User: The target is a bacterial arginine repressor: MTKRERHEKIIEIIRGQAIRSQRELLTALSDQGVVVNQSSISRDLSELGLVKVSGVYRAPFLVPGESAMLDKLEIDTAGDHLIVLKTEVGQASMAGVAIDRARFSEVVGTIAGDDSIFVAVKGRAEQNRAIKKILQLFRIRVHSAS

The starting design is an antibody Fv: VH: EVQLVESGGGLVQPGGSLRLSCAASGFTSRLNMMHWVRQAPGKGLEWVGWIILHIGVTDYADSVKGRFTISADTSKNTAYLQMNSLRAEDTAVYYCARYEDYNAYWGQGTLVTVSS VL: DIQMTQSPSSLSASVGDRVTITCRASQDIYKFLAWYQQKPGKAPKLLIYSANTLQSGVPSRFSGSGSGTDFTLTISSLQPEDFATYYCQQYYSLLLTFGQGTKVEIK

A model of the two together, with the target as the first chain:
Amino acid sequence: MTKRERHEKIIEIIRGQAIRSQRELLTALSDQGVVVNQSSISRDLSELGLVKVSGVYRAPFLVPGESAMLDKLEIDTAGDHLIVLKTEVGQASMAGVAIDRARFSEVVGTIAGDDSIFVAVKGRAEQNRAIKKILQLFRIRVHSAS
Amino acid sequence: EVQLVESGGGLVQPGGSLRLSCAASGFTSRLNMMHWVRQAPGKGLEWVGWIILHIGVTDYADSVKGRFTISADTSKNTAYLQMNSLRAEDTAVYYCARYEDYNAYWGQGTLVTVSS
Amino acid sequence: DIQMTQSPSSLSASVGDRVTITCRASQDIYKFLAWYQQKPGKAPKLLIYSANTLQSGVPSRFSGSGSGTDFTLTISSLQPEDFATYYCQQYYSLLLTFGQGTKVEIK
Repeated sequence: MTKRERHEKIIEIIRGQAIRSQRELLTALSDQGVVVNQSSISRDLSELGLVKVSGVYRAPFLVPGESAMLDKLEIDTAGDHLIVLKTEVGQASMAGVAIDRARFSEVVGTIAGDDSIFVAVKGRAEQNRAIKKILQLFRIRVHSAS
Repeated sequence: EVQLVESGGGLVQPGGSLRLSCAASGFTSRLNMMHWVRQAPGKGLEWVGWIILHIGVTDYADSVKGRFTISADTSKNTAYLQMNSLRAEDTAVYYCARYEDYNAYWGQGTLVTVSS
Repeated sequence: DIQMTQSPSSLSASVGDRVTITCRASQDIYKFLAWYQQKPGKAPKLLIYSANTLQSGVPSRFSGSGSGTDFTLTISSLQPEDFATYYCQQYYSLLLTFGQGTKVEIK
């Protein structure tokens, strides 16, 4: 089984069941005939950007209906080359992974702290486009306040 | 108290210009996004565009792109809709609207009439 | 752009009737759909967001269902104050779009 195939199985499992620990994930994979060690699973969770929400592993940026946990996102700019995102404490790495996975051509790179993400962009035009793509990616509070 | 107030509507000839204002108060949302929505007489709702007030990022419906510009004065927490090259089909009540904490807030609307 | 098609364009109903309004999106919008009520001369009022979540203060006779491309607003027992025009609206895209509206009239 390739890494890609294993990652698809992990996403399928966490979508279909409440997985609360790496041990529970290992058990669920084993029940489907997939045998991996815990160090591989720890790396897989990190690479997939999976985090716990209320004690359960979720992929909120990979499933569009899961955007509510970023409803407190702040977005600002610093000059023409930085986008600054503020999140709740402990959520910035999750948001940073989602941005990286999107592979936006406007984005040079990201750095995530506990509650903030700096997104480097190529210039002002790219900054404006990247902001729109980030908003679309998270769908945070883009309700038709109409 | 949360409030949105539109102003600046009126009668204008085709090809003319008009600027609408939307003053917001009582909002605490971190995103600070505001929308313009219009409704022609007897017709449905049409989204016009949005702005994030403090950073000036905007987007527009295809029907108004290139003719309308949304801007903001963050010191007054006010969004503006600059309408140029007006056409008869731009005749509508123009609302500003804002989403905060899963609620939608609307102003009372301001009427724009484009007629000879 | 994501097109939203409402059906019917209008309907006549009596107080106490069950009313069903449908909305179809031109592509998958997951559950990023809202329903609005508008009375003549008034701004729209949000009834339902996320396809099936009632806004605070909205009577329980209103309900929403669906996901993906097909959505339904139901009024289980129509009241006199429910005669209005209803709009669906998608917010999956930052380029927001409304359905054309459904006018609910007194029979």

How does it sit on the target?

Model: Every structure and outcome here is a computed prediction, not a laboratory measurement. Numbering is sequential along each chain, rather than by an antibody scheme.

Heavy-chain I55 and V57 rest against target I131, while heavy-chain R30 and D59 form salt bridges with target E74 and K132, respectively. Light-chain CDR3 meets the target helix carrying K132, L135 and Q136. Both chains touch the target's tail, R139 to S146.

User: Is it true that heavy-chain R30N, replacing the salt-bridge partner of target E74, would leave binding unaffected?

Model: Yes, predicted binding is essentially unaffected. Asparagine hydrogen-bonds to E74, which may compensate for the lost charge pair. The parent sequence, the best design so far, stays as it is.

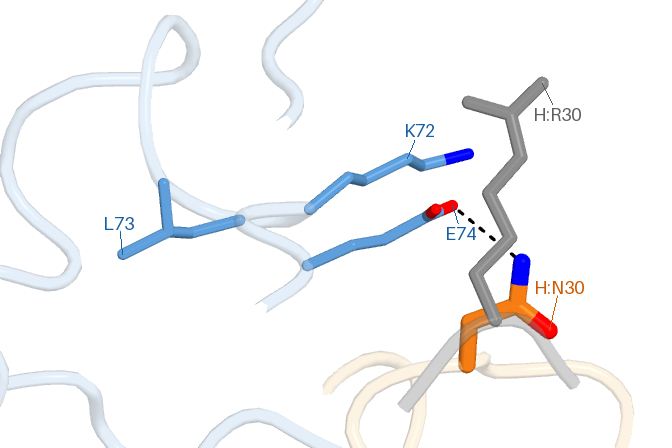
Heavy-chain R30N is shown with the old side chain gray, the new one orange, and target K72, L73 and E74 blue. Dashes in these pictures mark polar contacts in a single prediction; the text goes by what most predictions agree on, which may be fewer bonds.

User: Heavy-chain I52 grazes target L135, light-chain Q89 hydrogen-bonds to target S144, and light-chain L94 nestles among target K132, L135, Q136 and V142. With I52Y, Q89N and L94W together, is binding tightened or loosened?

Model: Greatly loosened, by the look of the prediction, and no reliable pose emerges. The larger rings may crowd the helix, but no single substitution can be blamed.

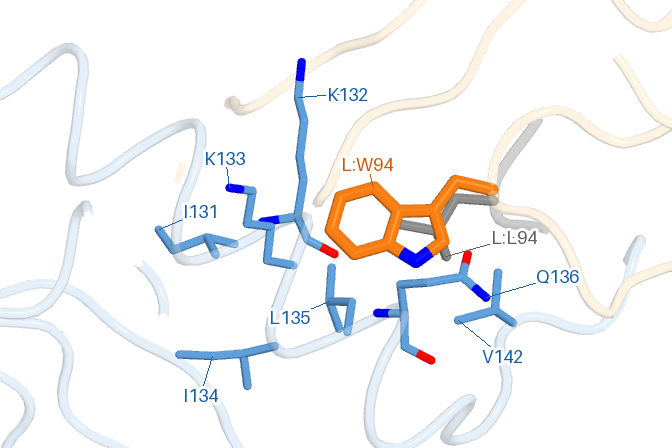
Light-chain L94W is overlaid on the parent pose near target K132, L135 and Q136.

User: Heavy-chain Y102 lies against target R141. Does Y102W improve complementarity?

Model: No, modelled binding is about the same. Tryptophan touches target A145 instead, perhaps an even trade along the tail.

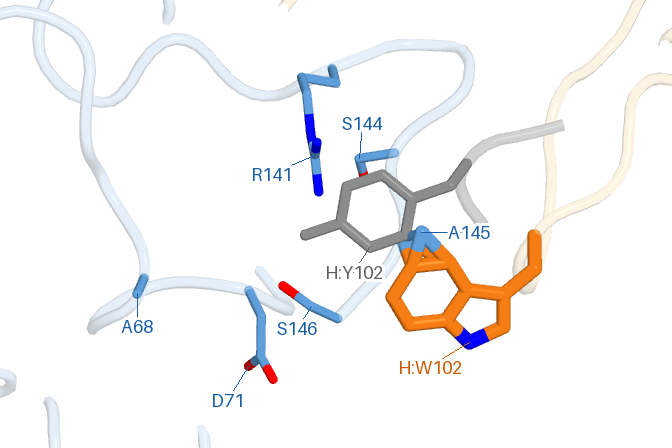
Heavy-chain Y102W appears with target R141 and A145.

User: Would light-chain L94Q alone, replacing that leucine against the target helix, leave binding unaffected?

Model: No, binding is predicted to drop. Glutamine keeps the backbone hydrogen bond to target Q136 and adds one to the backbone of L135, but loses packing with K132 and V142. The polar gain apparently does not repay the lost hydrophobic fit.

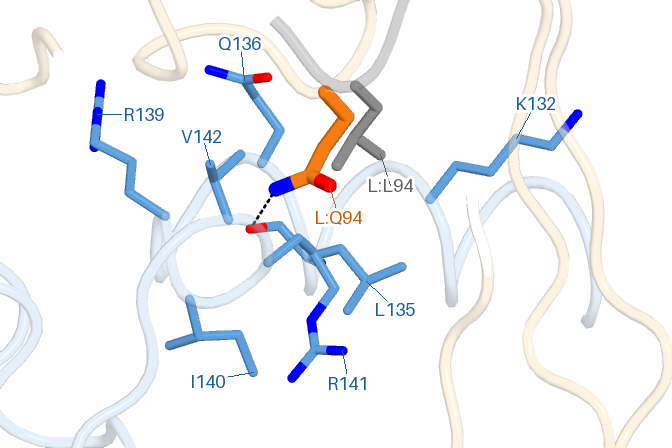
Light-chain L94Q appears with target K132, L135, Q136 and R141.

User: Heavy-chain E100 has no stable contact, heavy-chain Y105 brushes target A145, and light-chain Y30 rests on target P64. Do E100D, Y105F and Y30I together tighten or loosen binding?

Model: Seemingly neither, as computed. The aspartate just reaches target H143, and the other two make no lasting contact, suggesting that the P64 contact is dispensable.

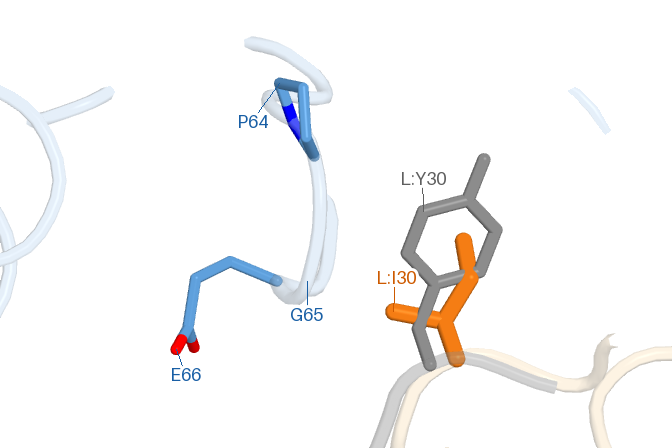
Light-chain Y30I appears with target P64, G65 and E66.

User: Light-chain S93 only skims target Q136. Does S93G improve the fit?

Model: No, predicted binding is essentially unchanged. Glycine skims target Q136 and R141, so the serine side chain probably adds little.

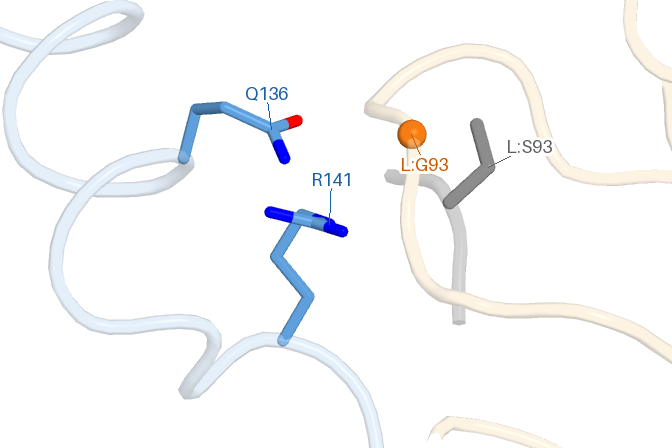
Light-chain S93G appears with target Q136 and R141.

User: Is binding unaffected by light-chain L94D, which puts an acid where leucine meets target K132 and L135?

Model: No, it is expected to drop sharply, with no dependable pose to inspect. Partly burying a charge beside L135 plausibly costs more than pairing with K132 could return.

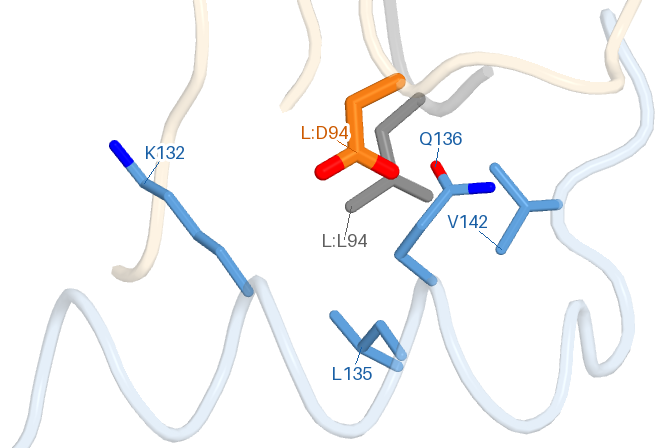
Light-chain L94D is overlaid on the parent pose beside target K132, L135, Q136 and V142.

User: Light-chain Y92 leans on and hydrogen-bonds to target R139, while its backbone bonds to Q136. With Y92R, is binding tightened or loosened?

Model: Neither appreciably, in the prediction. Arginine brings a like charge near R139, but the backbone bond survives and may matter more.

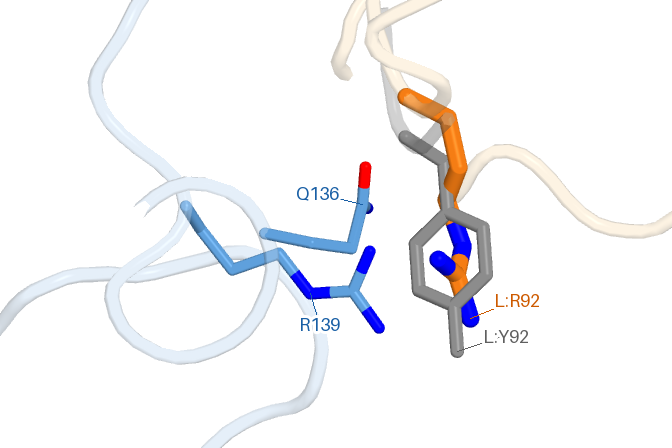
Light-chain Y92R appears with target Q136 and R139.

User: Does light-chain Y92F, removing just that tyrosine's hydroxyl, improve complementarity?

Model: No, computed binding holds level. The target R139 contacts go and the backbone bond to Q136 stays, again suggesting a tolerant side-chain position. The parent sequence is still the starting design.

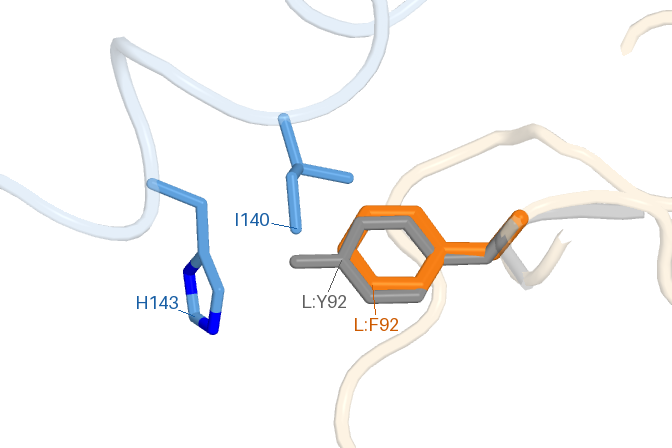
Light-chain Y92F appears near target I140 and H143, with the old binder overlaid on the new pose.

User: Heavy-chain M34 makes no consistent target contact. Would M34I leave binding unaffected?

Model: No, predicted binding rises, and M34I enters the parent sequence. Isoleucine makes no consistent contact either, and the shifted pose loses packing with target S146. The contacts do not explain the gain, though the branched side chain might support CDR1 from within.

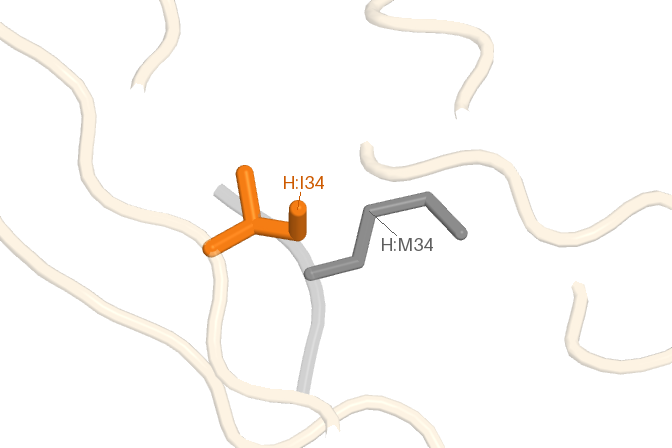
Heavy-chain M34I is shown with no target residue close enough to draw.

User: Heavy-chain I55 touches target D76, T77 and I131, heavy-chain Y99 now meets target V142 and H143, and light-chain F32 meets target G65 and R139. Do I55K, Y99Q and F32A together tighten or loosen binding?

Model: They loosen it severely in the prediction, leaving no trustworthy pose. Removing so much hydrophobic surface is a likely cause, though the individual effects cannot be separated.

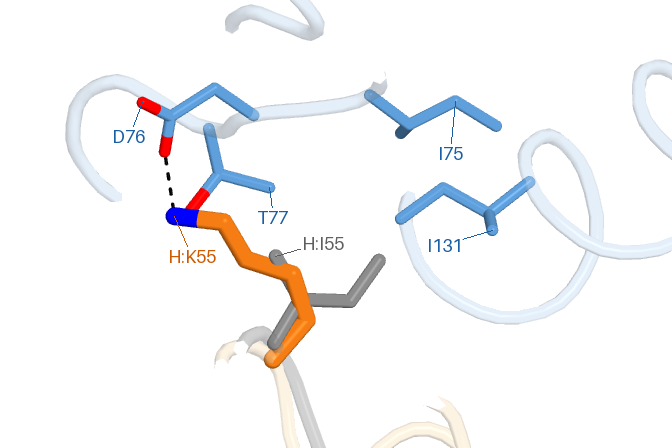
Heavy-chain I55K appears with target I75, D76, T77 and I131.

User: Light-chain L94 still sits against target K132, L135 and Q136. Does L94P improve complementarity?

Model: No, modelled binding worsens greatly. Proline retains only packing with Q136, and heavy-chain I55 and V57 also lose contacts on that helix. Proline lacks an amide hydrogen, which probably explains why the backbone bond to Q136 disappears.

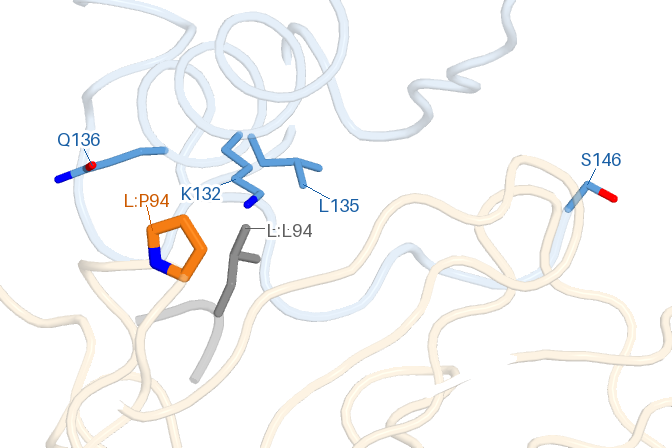
Light-chain L94P appears with target K132, L135 and Q136.

User: Light-chain A34 has no stable target contact. Is it true that A34F would leave binding unaffected?

Model: No, binding is predicted to rise, so A34F joins the parent sequence. The ring makes no stable contact itself, but light-chain Y30 gains target R4 and light-chain F32 gains target E66, while light-chain L94 loses packing with target Q136. The added bulk may act by repositioning nearby loops.

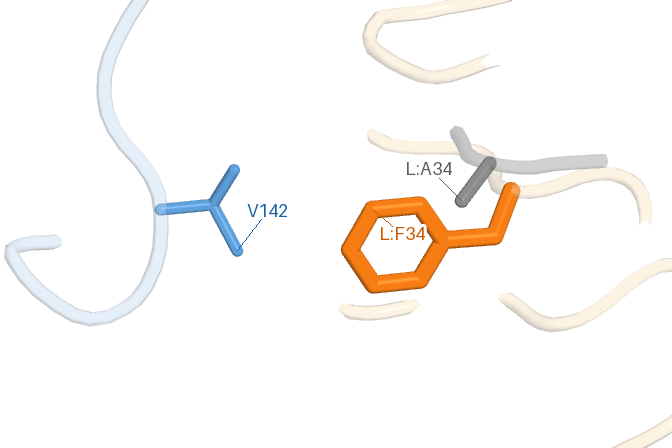
Light-chain A34F appears with target V142.

User: Heavy-chain Y99 now only grazes target R141 and V142. With Y99S, is binding tightened or loosened?

Model: Seemingly neither, as modelled, and the parent sequence keeps tyrosine. Serine grazes the same residues, so the ring appears to contribute little in this pose.

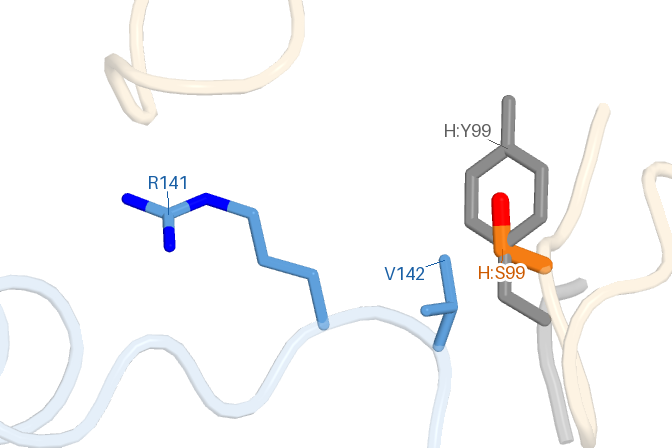
Heavy-chain Y99S appears with target R141 and V142.

User: Heavy-chain H54 hydrogen-bonds to the backbone of target I75, and light-chain F32 touches target G65, E66 and R139. Do H54N and F32N, with Y99F at that marginal heavy-chain position, improve complementarity?

Model: Yes, predicted binding improves, and this variant becomes the parent sequence. Heavy-chain N54 keeps the I75 bond, heavy-chain I55 gains packing there, and heavy-chain F99 has no lasting contact. Light-chain N32 stays against target R139 and hydrogen-bonds to the backbone of I140. An amide suits exposed loop backbone, which may help, but the credit belongs to the combination.

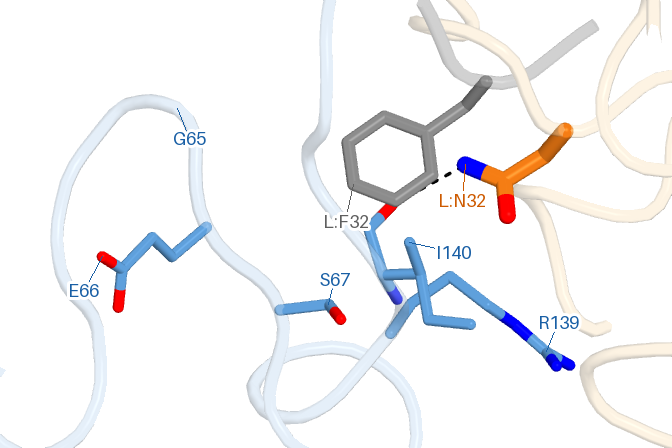
Light-chain F32N appears with target G65, E66, R139 and I140.

User: Heavy-chain D59 pairs with target K132, heavy-chain E100 now lies against the like-charged target D71, and light-chain L94 holds target K132, L135 and Q136. Would D59E, E100F and L94A together leave binding unaffected?

Model: No, computed binding drops, and the parent sequence stands. Phenylalanine touches D71 without the repulsion, but glutamate loses the salt bridge and alanine merely brushes target R139 and R141. The losses along the helix probably outweigh any relief.

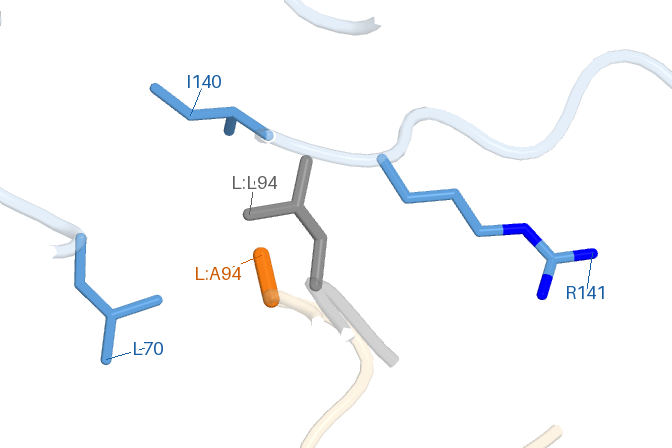
Light-chain L94A appears near target L70, I140 and R141, with the old binder overlaid on the new pose.

User: Which design is best overall?

Model: The one carrying heavy-chain M34I, H54N and Y99F with light-chain F32N and A34F, predicted to bind far better than the start: VH: EVQLVESGGGLVQPGGSLRLSCAASGFTSRLNMIHWVRQAPGKGLEWVGWIILNIGVTDYADSVKGRFTISADTSKNTAYLQMNSLRAEDTAVYYCARFEDYNAYWGQGTLVTVSS VL: DIQMTQSPSSLSASVGDRVTITCRASQDIYKNLFWYQQKPGKAPKLLIYSANTLQSGVPSRFSGSGSGTDFTLTISSLQPEDFATYYCQQYYSLLLTFGQGTKVEIK

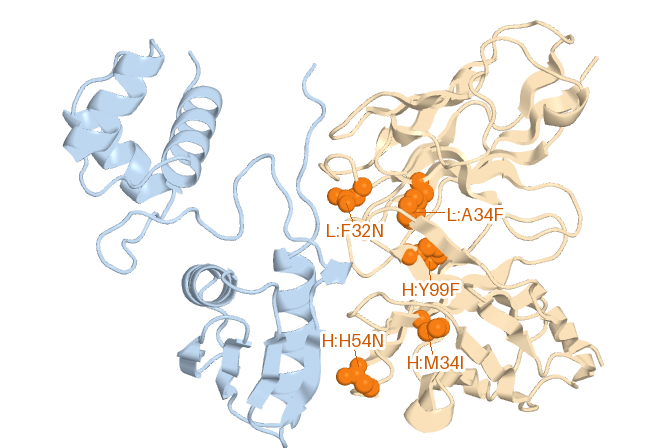
The final complex shows the target pale blue, the binder pale orange, and side chains differing from the start as orange spheres.

User: What does this target want from a binder?

Model: The predictions favor hydrophobic packing along the target helix from I131 to Q136. The clearest case is light-chain L94, with its medium-sized nonpolar side chain and backbone bond to target Q136. In the confidently modelled final interface, heavy-chain I55 and V57 cover target I131 and acidic heavy-chain D59 pairs with target K132, though no variant isolates their contributions.

On either side, the favored design makes hydrogen bonds to target backbone: heavy-chain N54 to I75, heavy-chain D101 to L70 and D71, and light-chain N32 to I140. Behind the interface, hydrophobic heavy-chain I34 and light-chain F34 each help, apparently indirectly. Heavy-chain position 30 and light-chain positions 92 and 93 tolerate the substitutions tried in the starting design.

The predictions argue against glutamine, aspartate or proline at light-chain position 94, and against combinations that crowd the helix or strip away its packing partners.